Biochemist: What surface does this 63-residue minibinder cover on its target, a DUF3168 domain-containing protein from Mycolicibacter?

Target: MSVIGSAVDPLLATKVYLDAQLAERDKGIHIGVSAPEGKPDRYILLTYGGNIFDKSHPNRFTTEHLVDVIVYDKDAVQVGLTTHLILALMLSVANTPVDTIQGRTHLLAGRPDFGPVDYPDPDVPLFGRRMGVRLLMSNSIL

Starting binder: MSRSEIFRAFMDRVEDSIRNDPDLDIDEALSDLYQLREVARDQGNDDQYRQVERAIRLARRRR

Predicted complex (target, then binder):
């Protein structure tokens, strides 16, 4: 893989985008690939979606990624409101620049993949919802 | 830079690649462009749709 072809991690790009969009709407909510330490009352997990036969495939100019978003909250109403806000933000990307520690990329589009659906986890004492987004990114580095 | 200007700059680079990269796999490029056209259509973005259509026509000439 050439230096020119290096790609920004789609989960990192999503985190940076959502952190920026939520700065004034929902300050301080944790978004990451793992739960925050302690006993959190609410947080958002990002995970790479899809199955082994529908893997992300880089094309010449763009790459589409399946990004799963899991919202947890102690309040059943808030888990729903946050889930729909995050979905709206993800579907609103359009040629959006994102600067990460791995470099700059552009989120070209977000399209629904599935959900939202209830996502209970016996090890997480919070209400949970999960959804998937198809995130189209420009191939990074130029 | 506006979102439309960002997309235009991206598409300019795409078109430059189609014109000038002799190693470009044209079928792979067309598949990518068809996806971009579907995105523009689903978003109701006529300007982007037309830009992608132009790139498709350029790529088809090389096929």
């Amino acid at each position: 893989m050439s230096v020119i072809g290096s790609a920004v991690d789609p989960l990192l790009a999503t985190k940076v985008y959502l952190d920026a969009q939520l700065a004034e709407r929902d300050k301080g909510i944790h978004i990451g690939v793992s739960a925050p330490e302690g006993k959190p009352d609410r947080y958002i997990l990002l995970t790479y979606g899809g199955n082994i036969f529908d893997k992300s495939h880089p094309n010449r100019f763009t790459t589409e990624h399946l990004v799963d978003v899991i919202v947890y909250d102690k309040d059943a109403v808030q888990v729903g409101l946050t889930t729909h806000l995050i979905l709206a933000l993800m579907l609103s990307v359009a040629n959006t620049p994102v600067d990460t520690i791995q470099g700059r990329t552009h989120l070209l589009a977000g399209r629904p993949d599935f959900g939202p659906v209830d996502y209970p986890d016996p090890d997480v004492p919070l209400f949970g919802r999960r959804m998937g987004v198809r995130l189209l990114m420009s191939n990074s580095i130029l | 830079m506006s979102r439309s200007e960002i997309f235009r700059a991206f598409m300019d680079r795409v078109e430059d690649s189609i014109r000038n990269d002799p190693d470009l796999d044209i079928d792979e490029a067309l598949s990518d462009l068809y996806q971009l056209r579907e995105v523009a259509r689903d978003q109701g973005n006529d300007d982007q749709y037309r830009q992608v259509e132009r790139a498709i026509r350029l790529a088809r000439r090389r096929r």

Structural biologist: A patch of strands and loops, including the target's F61, N95 and L108. All structures and binding outcomes here are computer predictions, not measurements. Each step modifies the template, the best design so far.

Biochemist: Would N45T be expected to raise or lower binding?

Structural biologist: Lower it, most likely. This binder loop residue has no steady target contact, and the variant cannot be placed confidently. Contacts don't explain the loss.

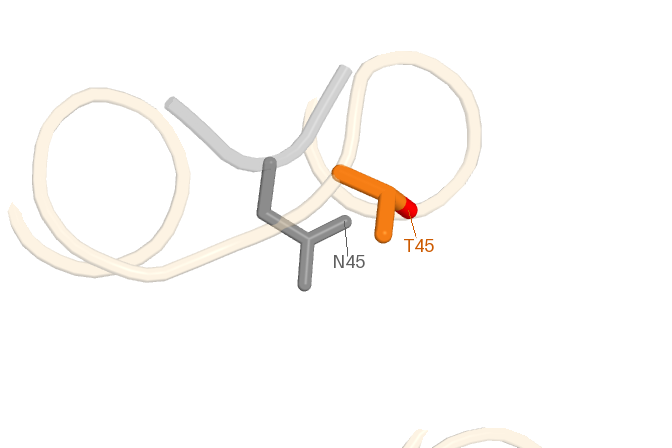
N45T on the template's pose, old side chain gray and new orange, with no target residue (otherwise blue) near enough to draw. Here and below, any dashes link polar atoms that lie close in one sampled model; the text counts only contacts that most of the models share.

Biochemist: Does R3H/F7Y/F10I/A29S reduce binding?

Structural biologist: Yes, predicted binding drops, leaving no reliable pose. In the template, R3 hydrogen-bonds to target A94 and N95, F7 rests on target N95, and F10 and A29 meet target F61. Any of these changes could be responsible.

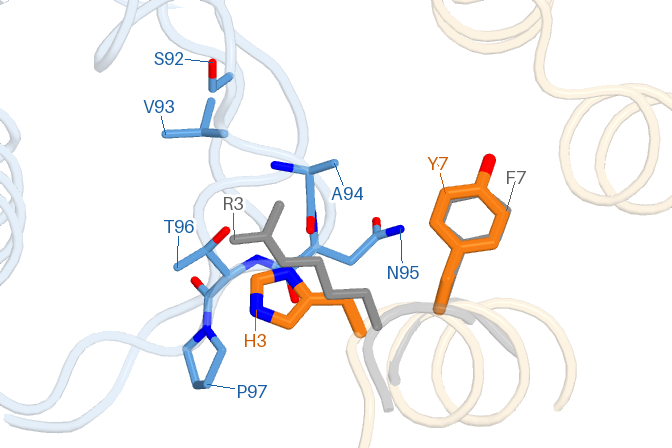
R3H/F7Y on the template's pose, beside target A94, N95 and P97.

Biochemist: Does V39N, in helix 2, reduce affinity?

Structural biologist: Yes, modelled affinity seems to decrease. Valine lies against target A109. The new pose is uncertain, but a polar amide probably suits that nonpolar contact poorly.

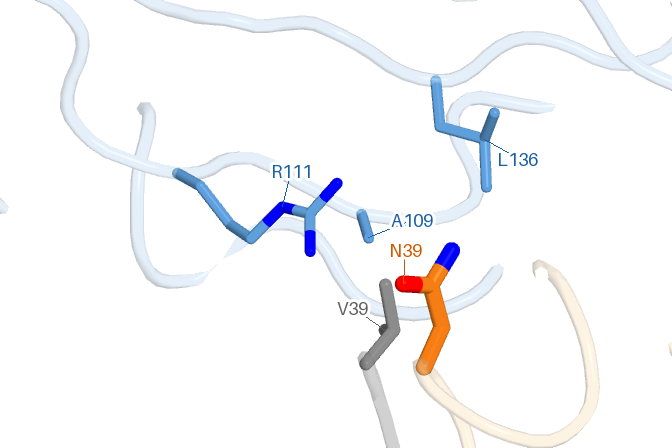
V39N beside target A109, R111 and L136.

Biochemist: How does I6H/R13L/V14L/L24F compare with the template?

Structural biologist: It falls short in predicted affinity. I6 sits against target P97 and H106, while R13, V14 and L24 meet target L142, F61 and R60, respectively. With four changes and no dependable pose, the cause stays open.

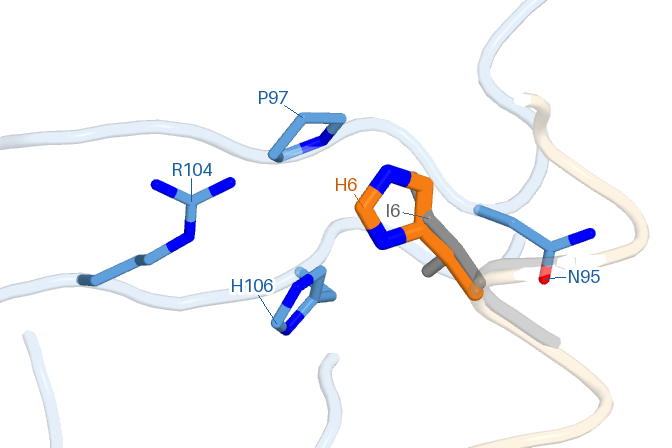
I6H on the template's pose, beside target P97, R104 and H106.

Biochemist: Would R3L/V14L/S17P/Q35V raise or lower binding?

Structural biologist: Lower it, the prediction suggests, with placement uncertain. Leucine and proline cannot reproduce the side-chain hydrogen bonds from R3 and S17 to target A94 and R60. Proline may also distort helix 1.

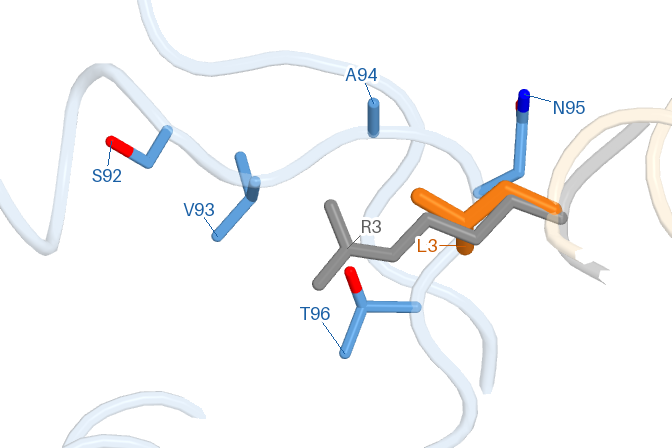
R3L on the template's pose, beside target A94, N95 and T96.

Biochemist: Does Q43K reduce binding?

Structural biologist: Yes, it is predicted to. Q43, in helix 2, only grazes target V93, L108 and A109. Lysine yields no trustworthy pose; its charge may be unwelcome among these nonpolar residues.

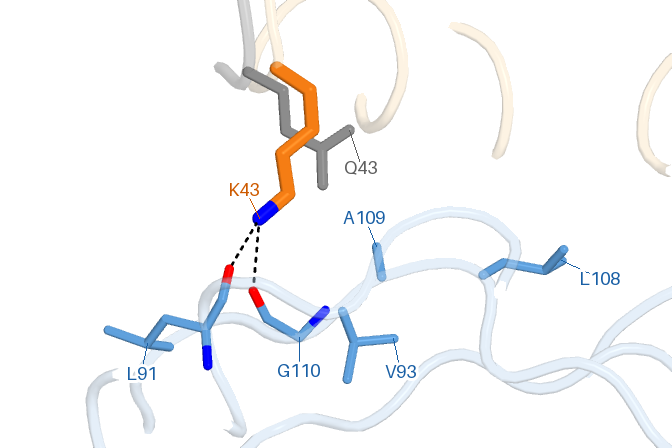
Q43K beside target V93, L108 and A109.

Biochemist: Does Q43W reduce affinity?

Structural biologist: No, computed affinity seems to increase, and this becomes the template. Tryptophan lies against target A94, N95 and L108 and hydrogen-bonds to that leucine's backbone. Its broad ring and NH donor apparently exploit a surface that glutamine hardly reaches. Binder R3, I6 and V39 also gain contacts, though L36 loses target T62.

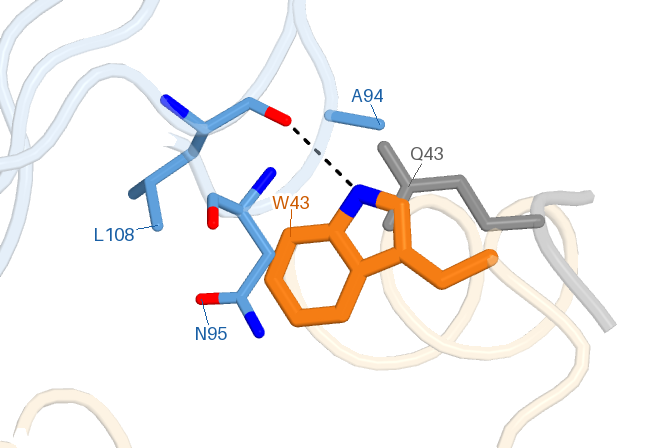
Q43W beside target A94, N95 and L108, with the old binder laid onto the new pose.

Biochemist: How does I6T/F10W/V14L compare?

Structural biologist: It falls far short of the template's predicted affinity, without a convincing pose. Threonine may cover target P97, R104 and H106 less well than I6, and tryptophan may crowd target F61 and S138, where F10 fits. Neither effect is isolated.

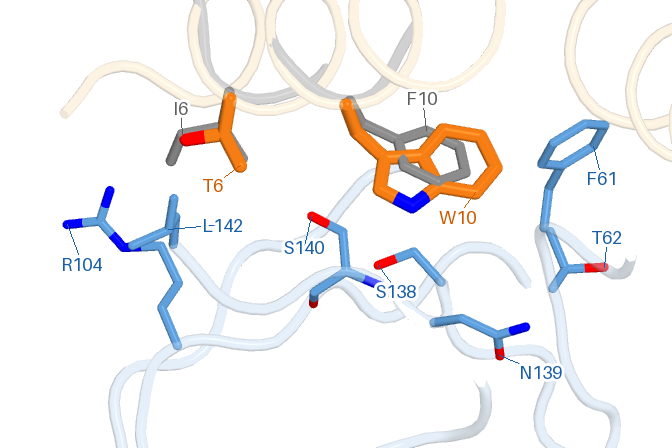
I6T/F10W on the template's pose, beside target F61, R104 and S138.

Biochemist: Would F10Y/D32Q/L33Y be expected to raise or lower binding?

Structural biologist: Lower it sharply, most likely, and the pose is unresolved. All three original residues touch target F61, and D32 hydrogen-bonds to the backbone of target F61 and T62. Losing that carboxylate or adding bulk could each disturb the fit.

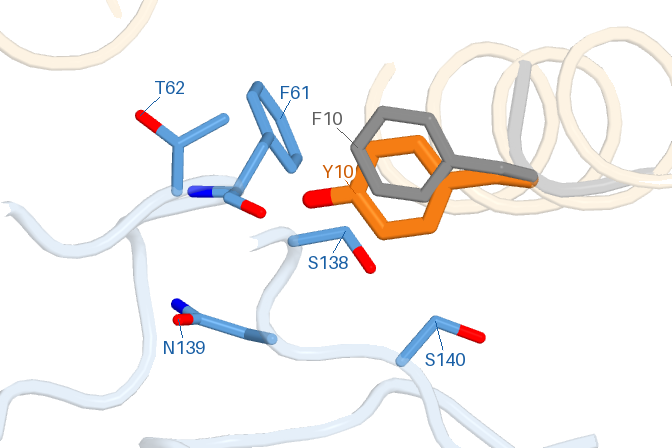
F10Y on the template's pose, beside target F61, T62 and S138.

Biochemist: Does D21Y/L33M/L36S reduce binding?

Structural biologist: Yes, predicted binding falls steeply, with no clear placement. In this template D21 lacks a steady contact, L33 meets target F61 and L36 brushes target L108. Such modest contacts hardly explain it; perhaps the leucines support the binder's own fold.

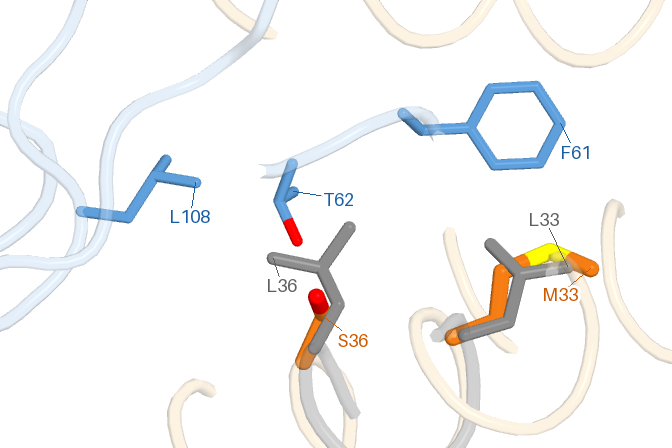
L33M/L36S on the template's pose, beside target F61, T62 and L108.

Biochemist: Does I6K/V14L/E28D/Q35K reduce affinity?

Structural biologist: No, modelled affinity seems to rise, and all four carry forward. K6 retains contact with target P97 and adds a salt bridge to target D99, despite the like charge of target R104 nearby. L14 stays on target F61, D28 newly reaches target P58, and K35 settles against target L136, which glutamine only skims. No single change can claim the gain.

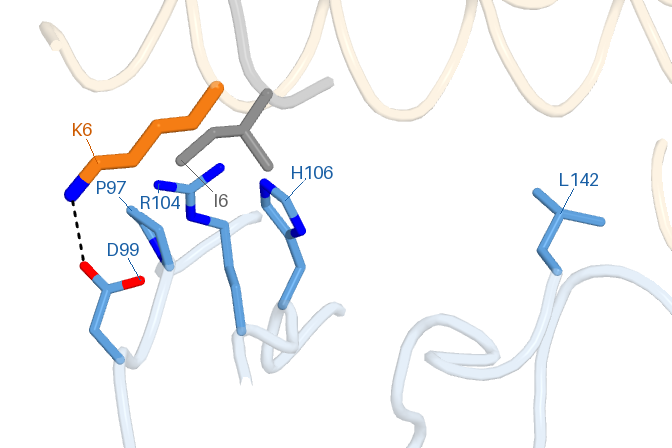
I6K beside target P97, D99 and R104.

Biochemist: How does F10L compare with the template?

Structural biologist: It falls well below it in predicted affinity and has no reliable pose. F10 nestles against target H106, S138 and L142. Leucine is hydrophobic too, so the ring's size and flat shape probably matter.

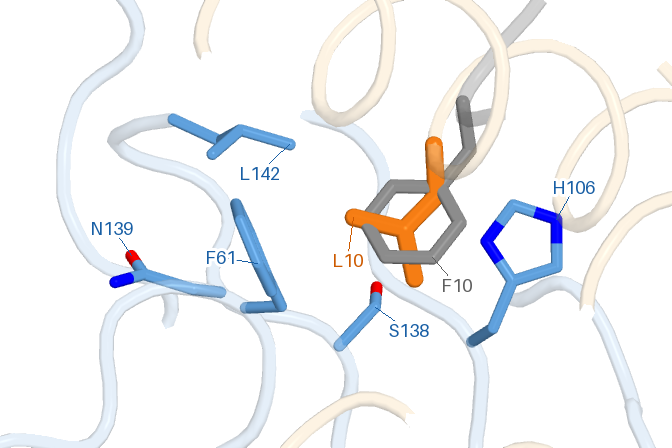
F10L on the template's pose, beside target H106, S138 and L142.

Biochemist: Would D28S be expected to raise or lower binding?

Structural biologist: Lower it, most likely. Serine keeps the contact with target P58 and adds a hydrogen bond to its backbone, while binder D32 gains target N59. The contacts don't account for the decline.

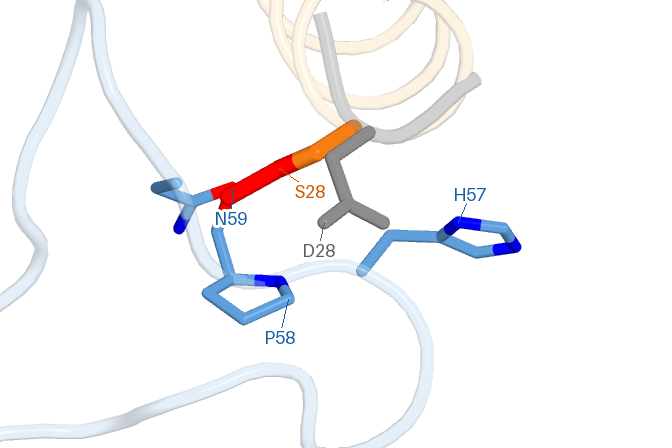
D28S beside target H57, P58 and N59.

Biochemist: Does A9E reduce binding?

Structural biologist: No, it increases predicted binding and joins the template. Alanine, in helix 1, makes no lasting contact, whereas glutamate forms a salt bridge with target R104. It may also offset the repulsion between that arginine and binder K6.

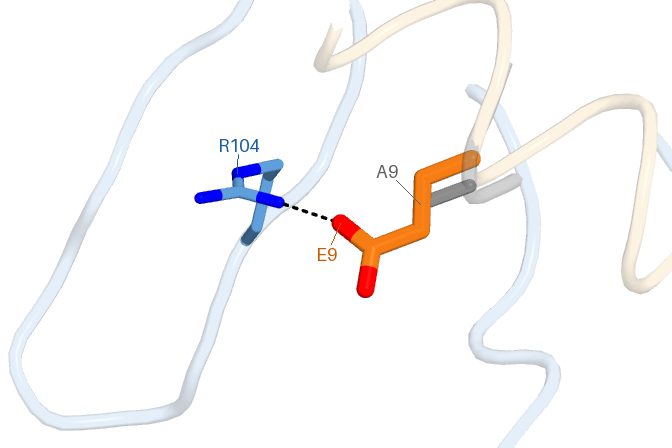
A9E beside target R104.

Biochemist: Does R13L/D32E/Q51M reduce affinity?

Structural biologist: No, computed affinity seems to increase, so all three stay. E32 keeps aspartate's hydrogen bonds, adds one to the backbone of target R60, and lies along target P58 through F61. L13 gives up arginine's hydrogen bond to target I141, and position 51, in helix 3, still has no steady contact. Glutamate's longer reach is a plausible cause, but is not tested alone.

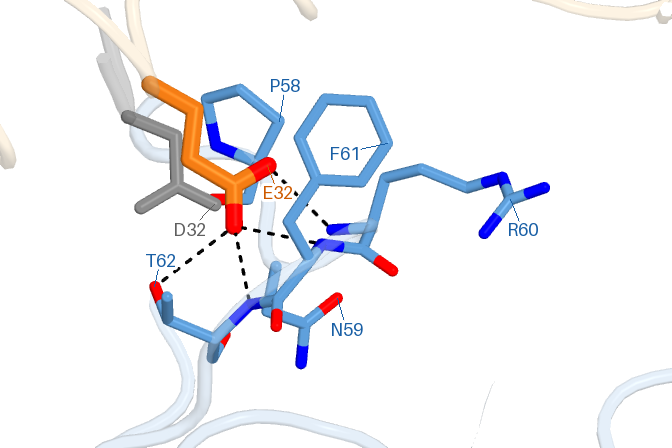
D32E beside target P58, N59, R60, F61 and T62.

Biochemist: How does W43L compare?

Structural biologist: It falls far short of the template's predicted affinity, with placement in doubt. Leucine's side chain cannot hydrogen-bond to the backbone of target L108, and probably covers less of target A94 and N95.

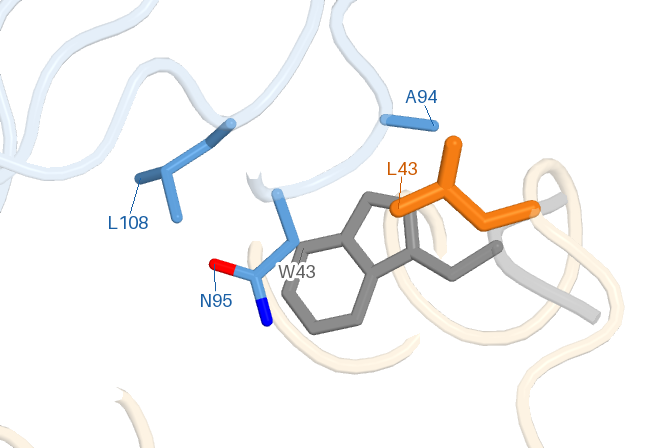
W43L on the template's pose, beside target A94, N95 and L108.

Biochemist: Would W43F be expected to raise or lower binding?

Structural biologist: Lower it greatly, most likely. Phenylalanine keeps target A94 but loses target N95 and L108, including the hydrogen bond. An aromatic ring alone appears insufficient.

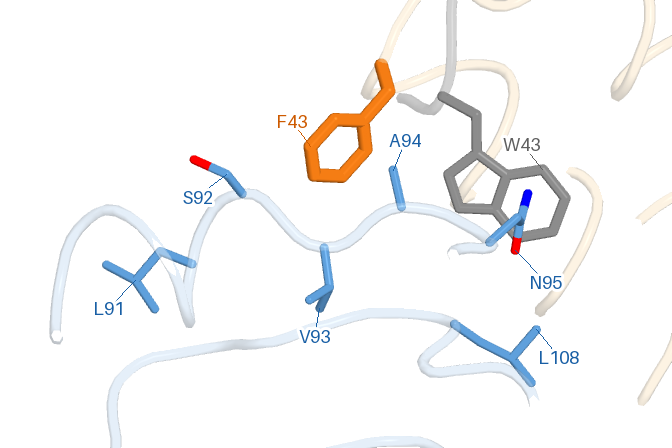
W43F beside target A94, N95 and L108.

Biochemist: Which design is best overall?

Structural biologist: The one carrying I6K/A9E/R13L/V14L/E28D/D32E/Q35K/Q43W/Q51M, with a confidently modelled interface and far better predicted binding than the start.

Final binder: MSRSEKFREFMDLLEDSIRNDPDLDIDDALSELYKLREVARDWGNDDQYRMVERAIRLARRRR

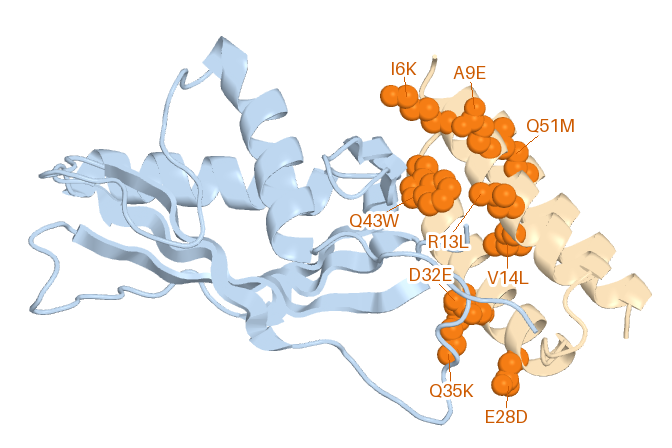
The final complex, target pale blue and binder pale orange, with side chains that differ from the start as orange spheres.

Biochemist: So what does this target want from a binder?

Structural biologist: The predictions favor tryptophan at binder position 43, offering both broad packing and a hydrogen bond to the backbone of target L108. They favor phenylalanine at 10, against target H106 and S138, and nonpolar valine at 39. Among charged residues, they prefer glutamate at 9, facing target R104, and aspartate over serine at 28. Lysine at 6, pairing with target D99, and glutamate at 32, gripping the backbone around target F61, are supported only in combination with other changes.

They argue against leucine, phenylalanine or lysine at 43, leucine at 10, asparagine at 39 and threonine at 45. Proline within helix 1 and replacing binder L33 or L36 also look risky, though that evidence comes only from grouped changes.